# Side-chain chemistry at an antibody interface with RibT

This site on the protein RibT mixes nonpolar side chains with acidic and basic ones across strands, loops and a helix. An antibody must shield the nonpolar surface from water while giving any charge it covers a suitable partner. Here, mutants of an antibody Fv were compared in turn with the parent, the best design at that point. All structures and binding effects were predicted by computation, and none was measured.

RibT sequence: MLIRYKKSYEKIAMGLLSFVPSEKEIKVLLQTIRKYEEDEKWQLFLWKNGDDIIGVVGIHFKNDHEAEIEHISVNPSYRAQGVGRAIILALGTALGEDVRVVPSAAIKSYFENCFREEEKETKD

Starting Fv: VH: QVQLKQSGAELVRPGASVKLSCKASGYTFTSYYMNWLKKRPGQGLEWIARIYPETGKLYYNENFKDKATLTAEKSSSNVYMQLSSLTSEDSAVYFCARYPIVPILFRNPDRHVWGTGTTVTVSS VL: DIVMTQSQKFMSTSGGDRVSITCKTSQNVTFNLAWFQQKPGQSPKLLIYSEDTRYTGVSDRFTGSGSGTEFIFTISYAQSEDLADYFCHQSLSSPLTFGAGTKLELK

Predicted complex (target, then binder):
Amino acid sequence: MLIRYKKSYEKIAMGLLSFVPSEKEIKVLLQTIRKYEEDEKWQLFLWKNGDDIIGVVGIHFKNDHEAEIEHISVNPSYRAQGVGRAIILALGTALGEDVRVVPSAAIKSYFENCFREEEKETKD
Amino acid sequence: QVQLKQSGAELVRPGASVKLSCKASGYTFTSYYMNWLKKRPGQGLEWIARIYPETGKLYYNENFKDKATLTAEKSSSNVYMQLSSLTSEDSAVYFCARYPIVPILFRNPDRHVWGTGTTVTVSS
Amino acid sequence: DIVMTQSQKFMSTSGGDRVSITCKTSQNVTFNLAWFQQKPGQSPKLLIYSEDTRYTGVSDRFTGSGSGTEFIFTISYAQSEDLADYFCHQSLSSPLTFGAGTKLELK
């Protein structure tokens, strides 16, 4: 489900990132994708559903213990299906137990909403 | 230029203790984990423990928690490993290594460095 | 603990041939699988990280592939300087673990 960004995915990754409010201007979007390509502390992943790539998540390693989510986007046709929560959980699994995954300020509301729905799922 | 210089070979008697050193240079010592590993002839490498020198945070392999004790000395950029109650099974080459804990590896060649190894021989 | 299994303890080469070494893991270690080379009397040398990415300065004769729990390390054109032990390593979970190694020998 979670796969590593590679240059061959540039077009679909930019498409998904363009749904993030800060990434709507093409000059900003290009700078963002170059940062994920060139700076090892910035890592980009894609979410694969069958043959389709329907989500993107970008992280910034603040240090060896903490990865901050800077970008997250789900294809509008797949929203409200728990995909965002699935991406965040899969990211935590992939990074291992010694790395804490936290939201950036811009992502905080989105992040909290993903886990508010988890509480609803566990109710009797 | 990152270097890890390990102390010289040790010949010790069963039941004794030995303290091995690993001196780091060429990087910010306190910002990276230092790992210790054991290699016996005909066997694979075993991870013993790691220390985060800034905080002194320790992680031990359960099999070594009663055998090995790690400390760090920030002022000299040294990490030490003391091996206690030595037996013939402790005869091995011991390596210190700095490498990223973060699962996504770095392109920077100075982030993955091993010491030269210290041979410990426990003679009966 | 994540068990790293290399089924081949020894491999032989006549030089110039293709050599492939398999590593199986007891858990999914995708993104966290590395390959090391170790020559007698030397420290381990990182060759491949994150399954398929060459470390800086490593020859393009060395490649890695696989995901999940099955991984392959390949030397496309084996040379005499490639005679060494090769082992896989996972950095996902403590305790950090290694394969037992595969020794590449001259036939």

Residues are numbered sequentially along each chain, without an antibody numbering scheme. Those marked heavy or light belong to the Fv.

## The light-chain loops and neighbouring heavy-chain contacts

The first mutant combined heavy I101Y with light F31Y and T53Q. Heavy Ile101 had grazed target Asp98, light Phe31 had nestled against target Leu2, Ile3, Arg4, Phe45 and Ala94, and light Thr53 had hydrogen-bonded to target Arg4. Predicted binding was reduced, and the complex could not be modelled reliably. An added hydroxyl may have been unwelcome in the largely nonpolar surroundings of light Phe31, but the three effects could not be separated.

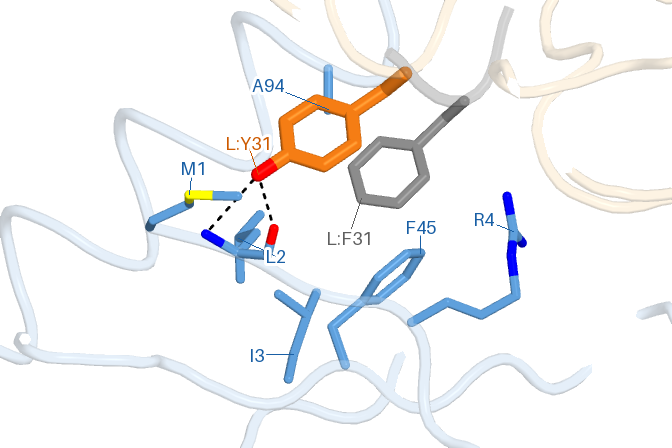
Light F31Y is shown with target Met1, Leu2, Ile3, Arg4, Phe45 and Ala94, with the old side chain gray, the new one orange and target residues blue. The close-ups each come from a single predicted structure, whose polar contacts are dashed; the text counts only contacts that most of the models share.

Light L92K replaced a CDR-L3 leucine in marginal contact with target Thr93, Ala94, Gly96 and Glu97. This mutation was predicted to impair binding. No dependable structure emerged, although a charge would plausibly be costly to shield from water beside this uncharged end of the target helix.

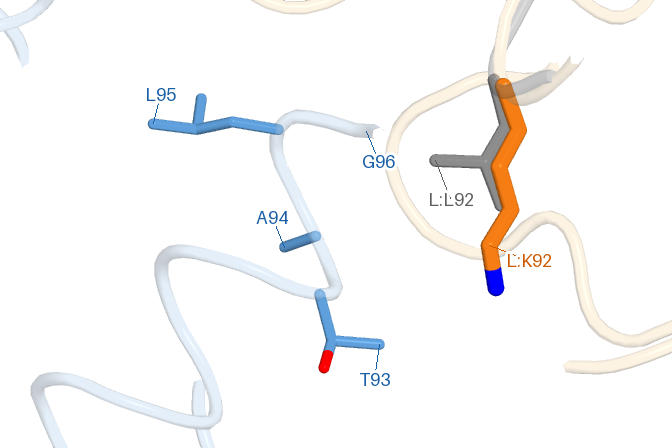
Light L92K is shown beside target Thr93, Ala94, Leu95 and Gly96.

In CDR-L2, light D52Y exchanged an aspartate that had formed salt bridges with target Arg4 and Lys6. Predicted binding fell. The mutant's placement was uncertain, but a neutral tyrosine cannot form a salt bridge, so lost charge pairing was the likely cause.

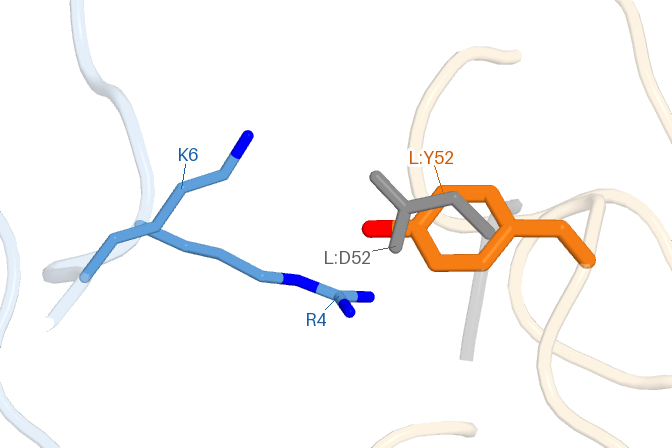
Light D52Y is shown with target Arg4 and Lys6.

Light D52H altered the same aspartate, this time alongside heavy S31K and I104T. Heavy Ser31 had only brushed target Asp64, whereas heavy Ile104 had rested against target Gln43 and Phe45. The combination reduced predicted binding and left the new contacts unresolved. Removal of the acid and the smaller, more polar side chain at heavy position 104 could each have contributed.

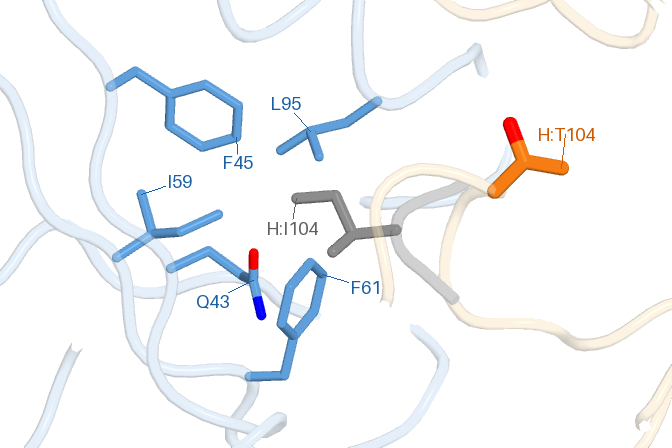
Heavy I104T is shown among target Gln43, Phe45, Ile59, Phe61 and Leu95.

Another mutant carried light F31Y, N32L and S94D. Light Phe31 had covered the patch around target Leu2 and Phe45, light Asn32 had hydrogen-bonded to the backbone of target Ala94, and light Ser94 had made no lasting contact. Binding was predicted to be impaired, so the starting Fv remained the parent. No reliable arrangement was obtained. Leucine cannot supply the side-chain hydrogen bond of asparagine, which offered one possible explanation besides the tyrosine hydroxyl.

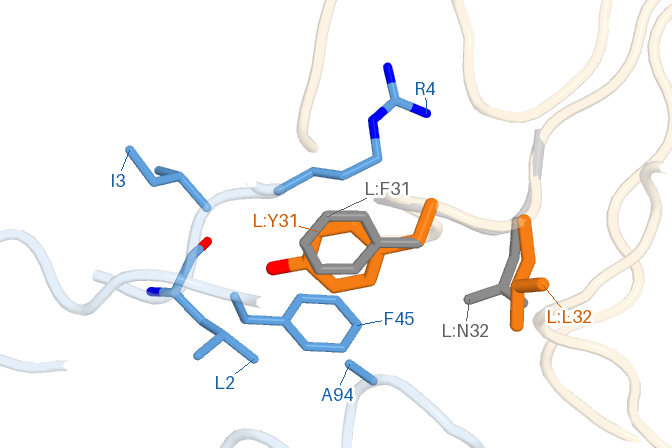
Light F31Y and N32L are overlaid on the parent's pose, near target Leu2, Ile3, Arg4, Phe45 and Ala94.

## The target helix and the basic patch

Light T30Y was paired with light D52E. The threonine had lacked a stable partner, while the aspartate had bridged target Arg4 and Lys6. Predicted binding was greatly improved, and this mutant became the parent.

Light Tyr30 now lay against target Ala90, Thr93 and Ala94, and light Glu52 kept the salt bridge to target Lys6 alone. Elsewhere, heavy Tyr59 gained contact with target Glu97, while heavy Tyr33, Arg50 and Asn108 lost their respective interactions with target His65, Asp98 and Glu40. Covering the helix with a ring while retaining the acid probably outweighed those losses, although neither mutation was tested alone.

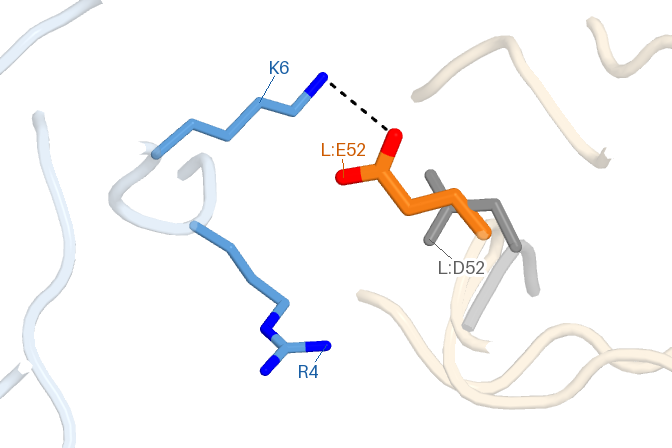
Light D52E is shown with target Arg4 and Lys6.

Light F31M and L92E changed the ring that spanned target Leu2, Ile3, Arg4, Phe45 and Ala94, and a leucine that now sat against target Thr93 and Ala94. Together they sharply reduced predicted binding. Light Met31 retained only the contact with target Arg4, and light Glu92 scarcely reached the helix. A flexible methionine seemed a poor substitute for the broad ring, and the result was consistent with light position 92 disfavoring either charge.

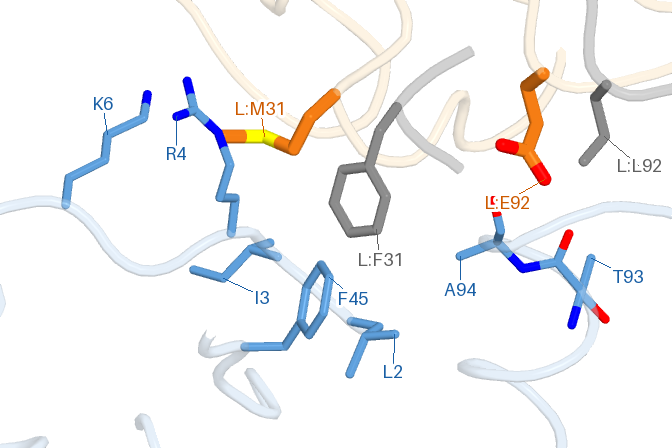
Light F31M and L92E are shown with target Leu2, Ile3, Arg4, Lys6, Phe45, Thr93 and Ala94.

Heavy Y52F came with light Y30H and N32T. Heavy Tyr52 had touched and hydrogen-bonded to target His65, light Tyr30 had covered the helix, and light Asn32 had bonded to the backbone of target Ala94. A large reduction in binding was predicted, with no trustworthy geometry for the complex. Loss of the heavy-chain hydroxyl, a smaller and more polar ring on the helix, or the shorter reach of threonine might each have mattered.

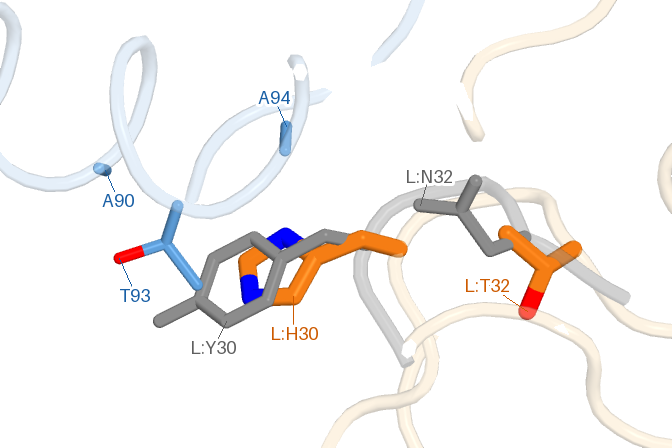
Light Y30H and N32T are shown beside target Ala90, Thr93 and Ala94.

## The heavy-chain loops and the acidic target loops

Heavy P53L replaced a CDR-H2 proline that had no persistent contact with RibT. Predicted binding was improved, and the mutation was carried forward. The leucine made no steady contact either, but heavy Ser31 now touched and hydrogen-bonded to target Asp64, and heavy Tyr52 met target Asp98. The benefit therefore appeared indirect, perhaps because removing proline's backbone constraint let nearby residues settle differently.

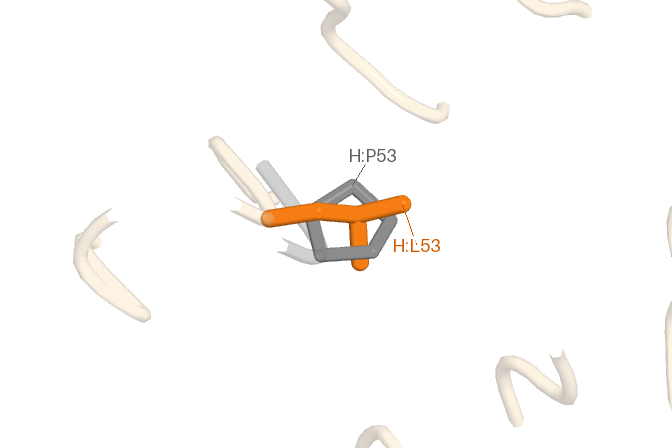
Heavy P53L is shown with no target residue near enough to be drawn.

In CDR-H3, heavy V102I and R107K were introduced together. Heavy Val102 had contacted target Phe61 and Val99, and heavy Arg107 had lain against target Glu40, with a backbone hydrogen bond to it. Predicted binding was essentially unchanged, and the parent was kept. Heavy Ile102 touched target Phe61 and Asp64, while heavy Lys107 stayed against target Glu40 without the hydrogen bond. Both mutations preserved side-chain character, which probably explained the tolerance.

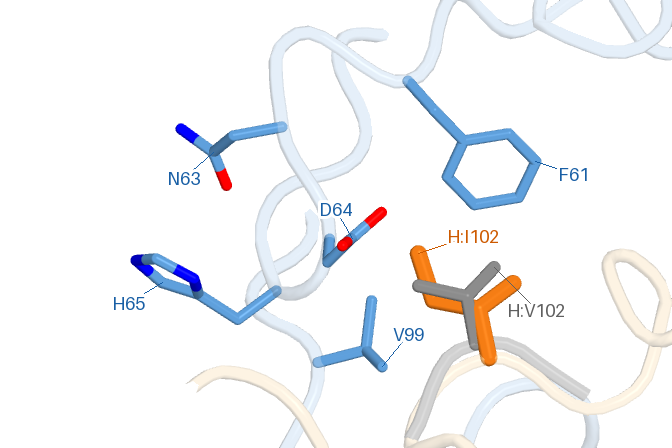
Heavy V102I is shown with target Phe61, Asn63, Asp64, His65 and Val99.

The next mutant joined heavy L105S to light Y30F. In the parent, heavy Leu105 had contacted target Glu40 and Lys41, and light Tyr30 had contacted target Thr93 and Ala94. The pair left predicted binding about the same and was not retained.

Light Phe30 kept the same helix contacts, suggesting that the ring mattered more than its hydroxyl. Heavy Ser105 made a backbone hydrogen bond to target Arg4. Heavy Phe106 engaged target Gln43, Phe45 and Phe61, while heavy Ile104 released target Gln43 and Phe61 and heavy Lys57 lost its salt bridge to target Asp98. These gains and losses may have cancelled.

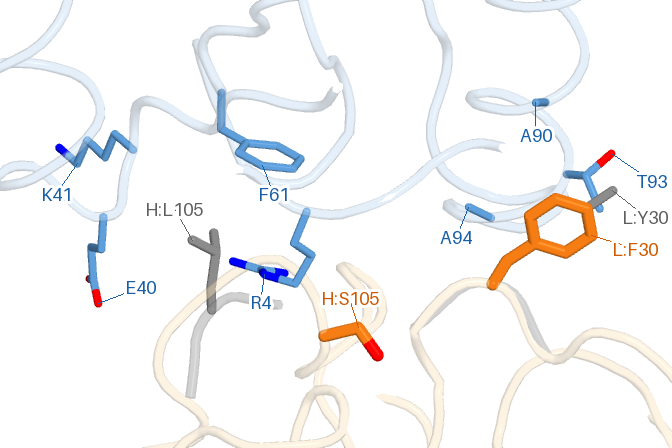
Light Y30F and heavy L105S are shown with target Arg4, Glu40, Lys41, Phe61, Ala90, Thr93 and Ala94.

Heavy Y59L, V102P and I104R spanned two loops. Heavy Tyr59 had hydrogen-bonded to target Glu97 and Asp98, heavy Val102 had touched target Phe61 and Val99, and heavy Ile104 had touched target Gln43 and Phe61. The set was predicted to impair binding.

Heavy Leu59 only skimmed target Glu97, and neither the proline nor the arginine held a contact. Heavy Arg50 replaced heavy Lys57 in salt bridges to target Glu97 and Asp98, and heavy Phe106 reached target Leu95. These adjustments apparently did not make up for the missing hydrogen bonds and nonpolar contacts.

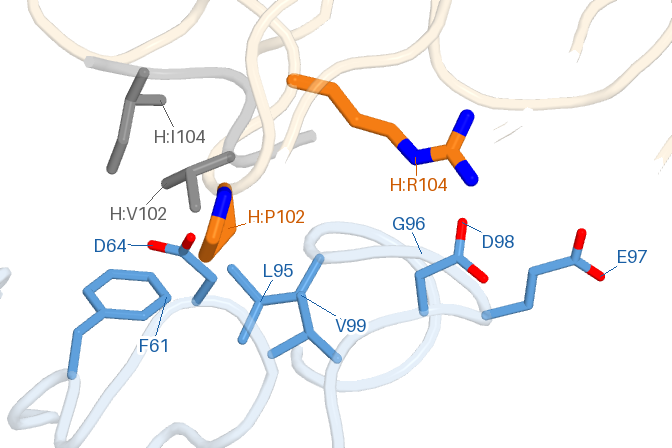
Heavy I104R and V102P are shown with the parent overlaid on the mutant's pose, near target Phe61, Asp64 and Leu95 through Val99.

Heavy Y33T, in CDR-H1, replaced a tyrosine that had leaned on target Asp98 and hydrogen-bonded to it. Predicted binding was reduced. Heavy Thr33 held no stable contact, heavy Lys57 lost its salt bridges to target Glu97 and Asp98, and heavy Tyr59 lost its hydrogen bond to target Glu97. New bonds to these acids from heavy Arg50 and Tyr52 did not appear to compensate. Threonine was probably too short to bring its hydroxyl to the acidic loop.

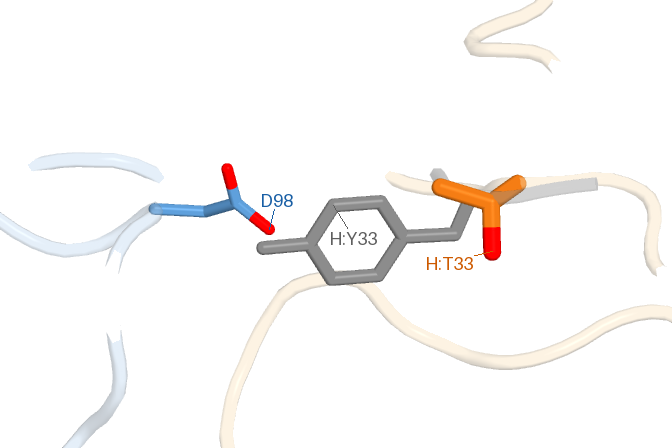
Heavy Y33T is shown with target Asp98.

## The target strands

Heavy Y32F and I104L were combined with light T53D. Heavy Tyr32 had made no sustained contact, heavy Ile104 had rested on target Gln43 and Phe61, and light Thr53 had by now only a glancing contact with target Arg4. The mutations were predicted to improve binding, and all three were kept.

Heavy Leu104 reached target Arg4 and Phe45 as well as Gln43 and Phe61, and light Asp53 formed a salt bridge with target Arg4. Heavy Phe32 remained without a steady partner. Light Tyr30 gained contact with target Leu2, while hydrogen bonds from heavy Ser31 to target Asp64 and from light Ser50 to target Arg4 were lost. Leucine's shape may have fitted the strands better, and the new acid may have restored the charge pairing that target Arg4 lost earlier, but their contributions were not isolated.

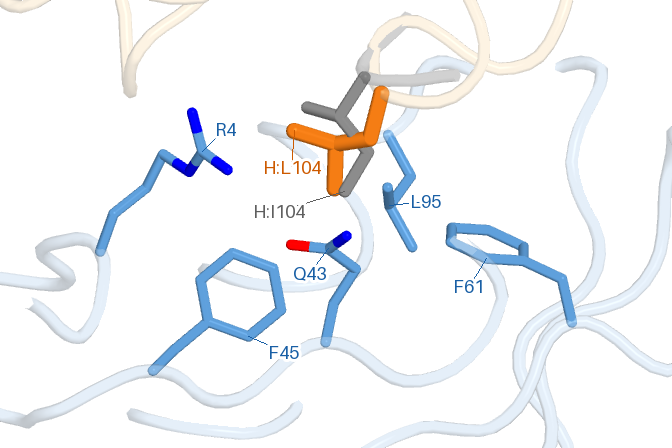
Heavy I104L is shown among target Arg4, Gln43, Phe45, Phe61 and Leu95.

## The whole interface

The best design carried heavy Y32F, P53L and I104L with light T30Y, D52E and T53D. Its interface was modelled with confidence, and its predicted binding was greatly improved over that of the starting Fv.

Final Fv: VH: QVQLKQSGAELVRPGASVKLSCKASGYTFTSFYMNWLKKRPGQGLEWIARIYLETGKLYYNENFKDKATLTAEKSSSNVYMQLSSLTSEDSAVYFCARYPIVPLLFRNPDRHVWGTGTTVTVSS VL: DIVMTQSQKFMSTSGGDRVSITCKTSQNVYFNLAWFQQKPGQSPKLLIYSEEDRYTGVSDRFTGSGSGTEFIFTISYAQSEDLADYFCHQSLSSPLTFGAGTKLELK

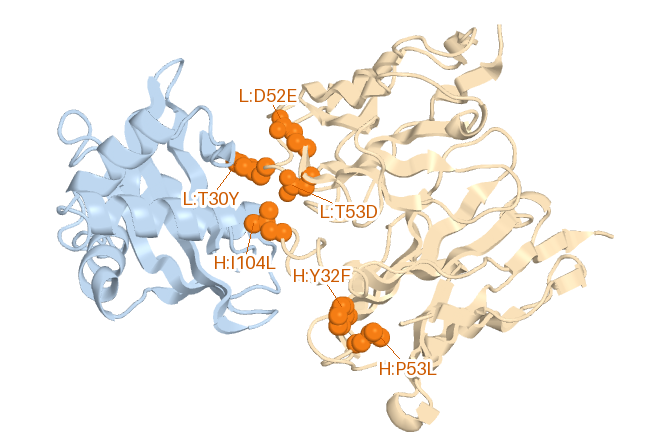
The whole final complex is shown with RibT pale blue, the Fv pale orange and side chains that differ from the start as orange spheres.

On the light chain, the predictions favored an aromatic ring at position 30, tyrosine or perhaps equally phenylalanine, against the target helix. They also favored light Phe31 between helix and strands, light Asn32 for its bond to the target backbone, and nonpolar light Leu92. Acids at light positions 52 and 53 complemented target Lys6 and Arg4, respectively.

On the heavy chain, they favored branched nonpolar side chains near target Phe61, with valine or isoleucine at heavy position 102 and leucine at 104. Heavy Tyr33, Tyr52, Lys57 and Tyr59 supplied rings, hydroxyls and a positive charge to target Glu97 and Asp98, and leucine was preferred to proline at heavy position 53.

Single mutations argued most directly against lysine at light position 92, losing the acid at light position 52, and shortening heavy Tyr33. With less certainty, because the mutations came in groups, the predictions also discouraged replacing light Phe31 or Asn32 and placing a polar or charged side chain at heavy position 104.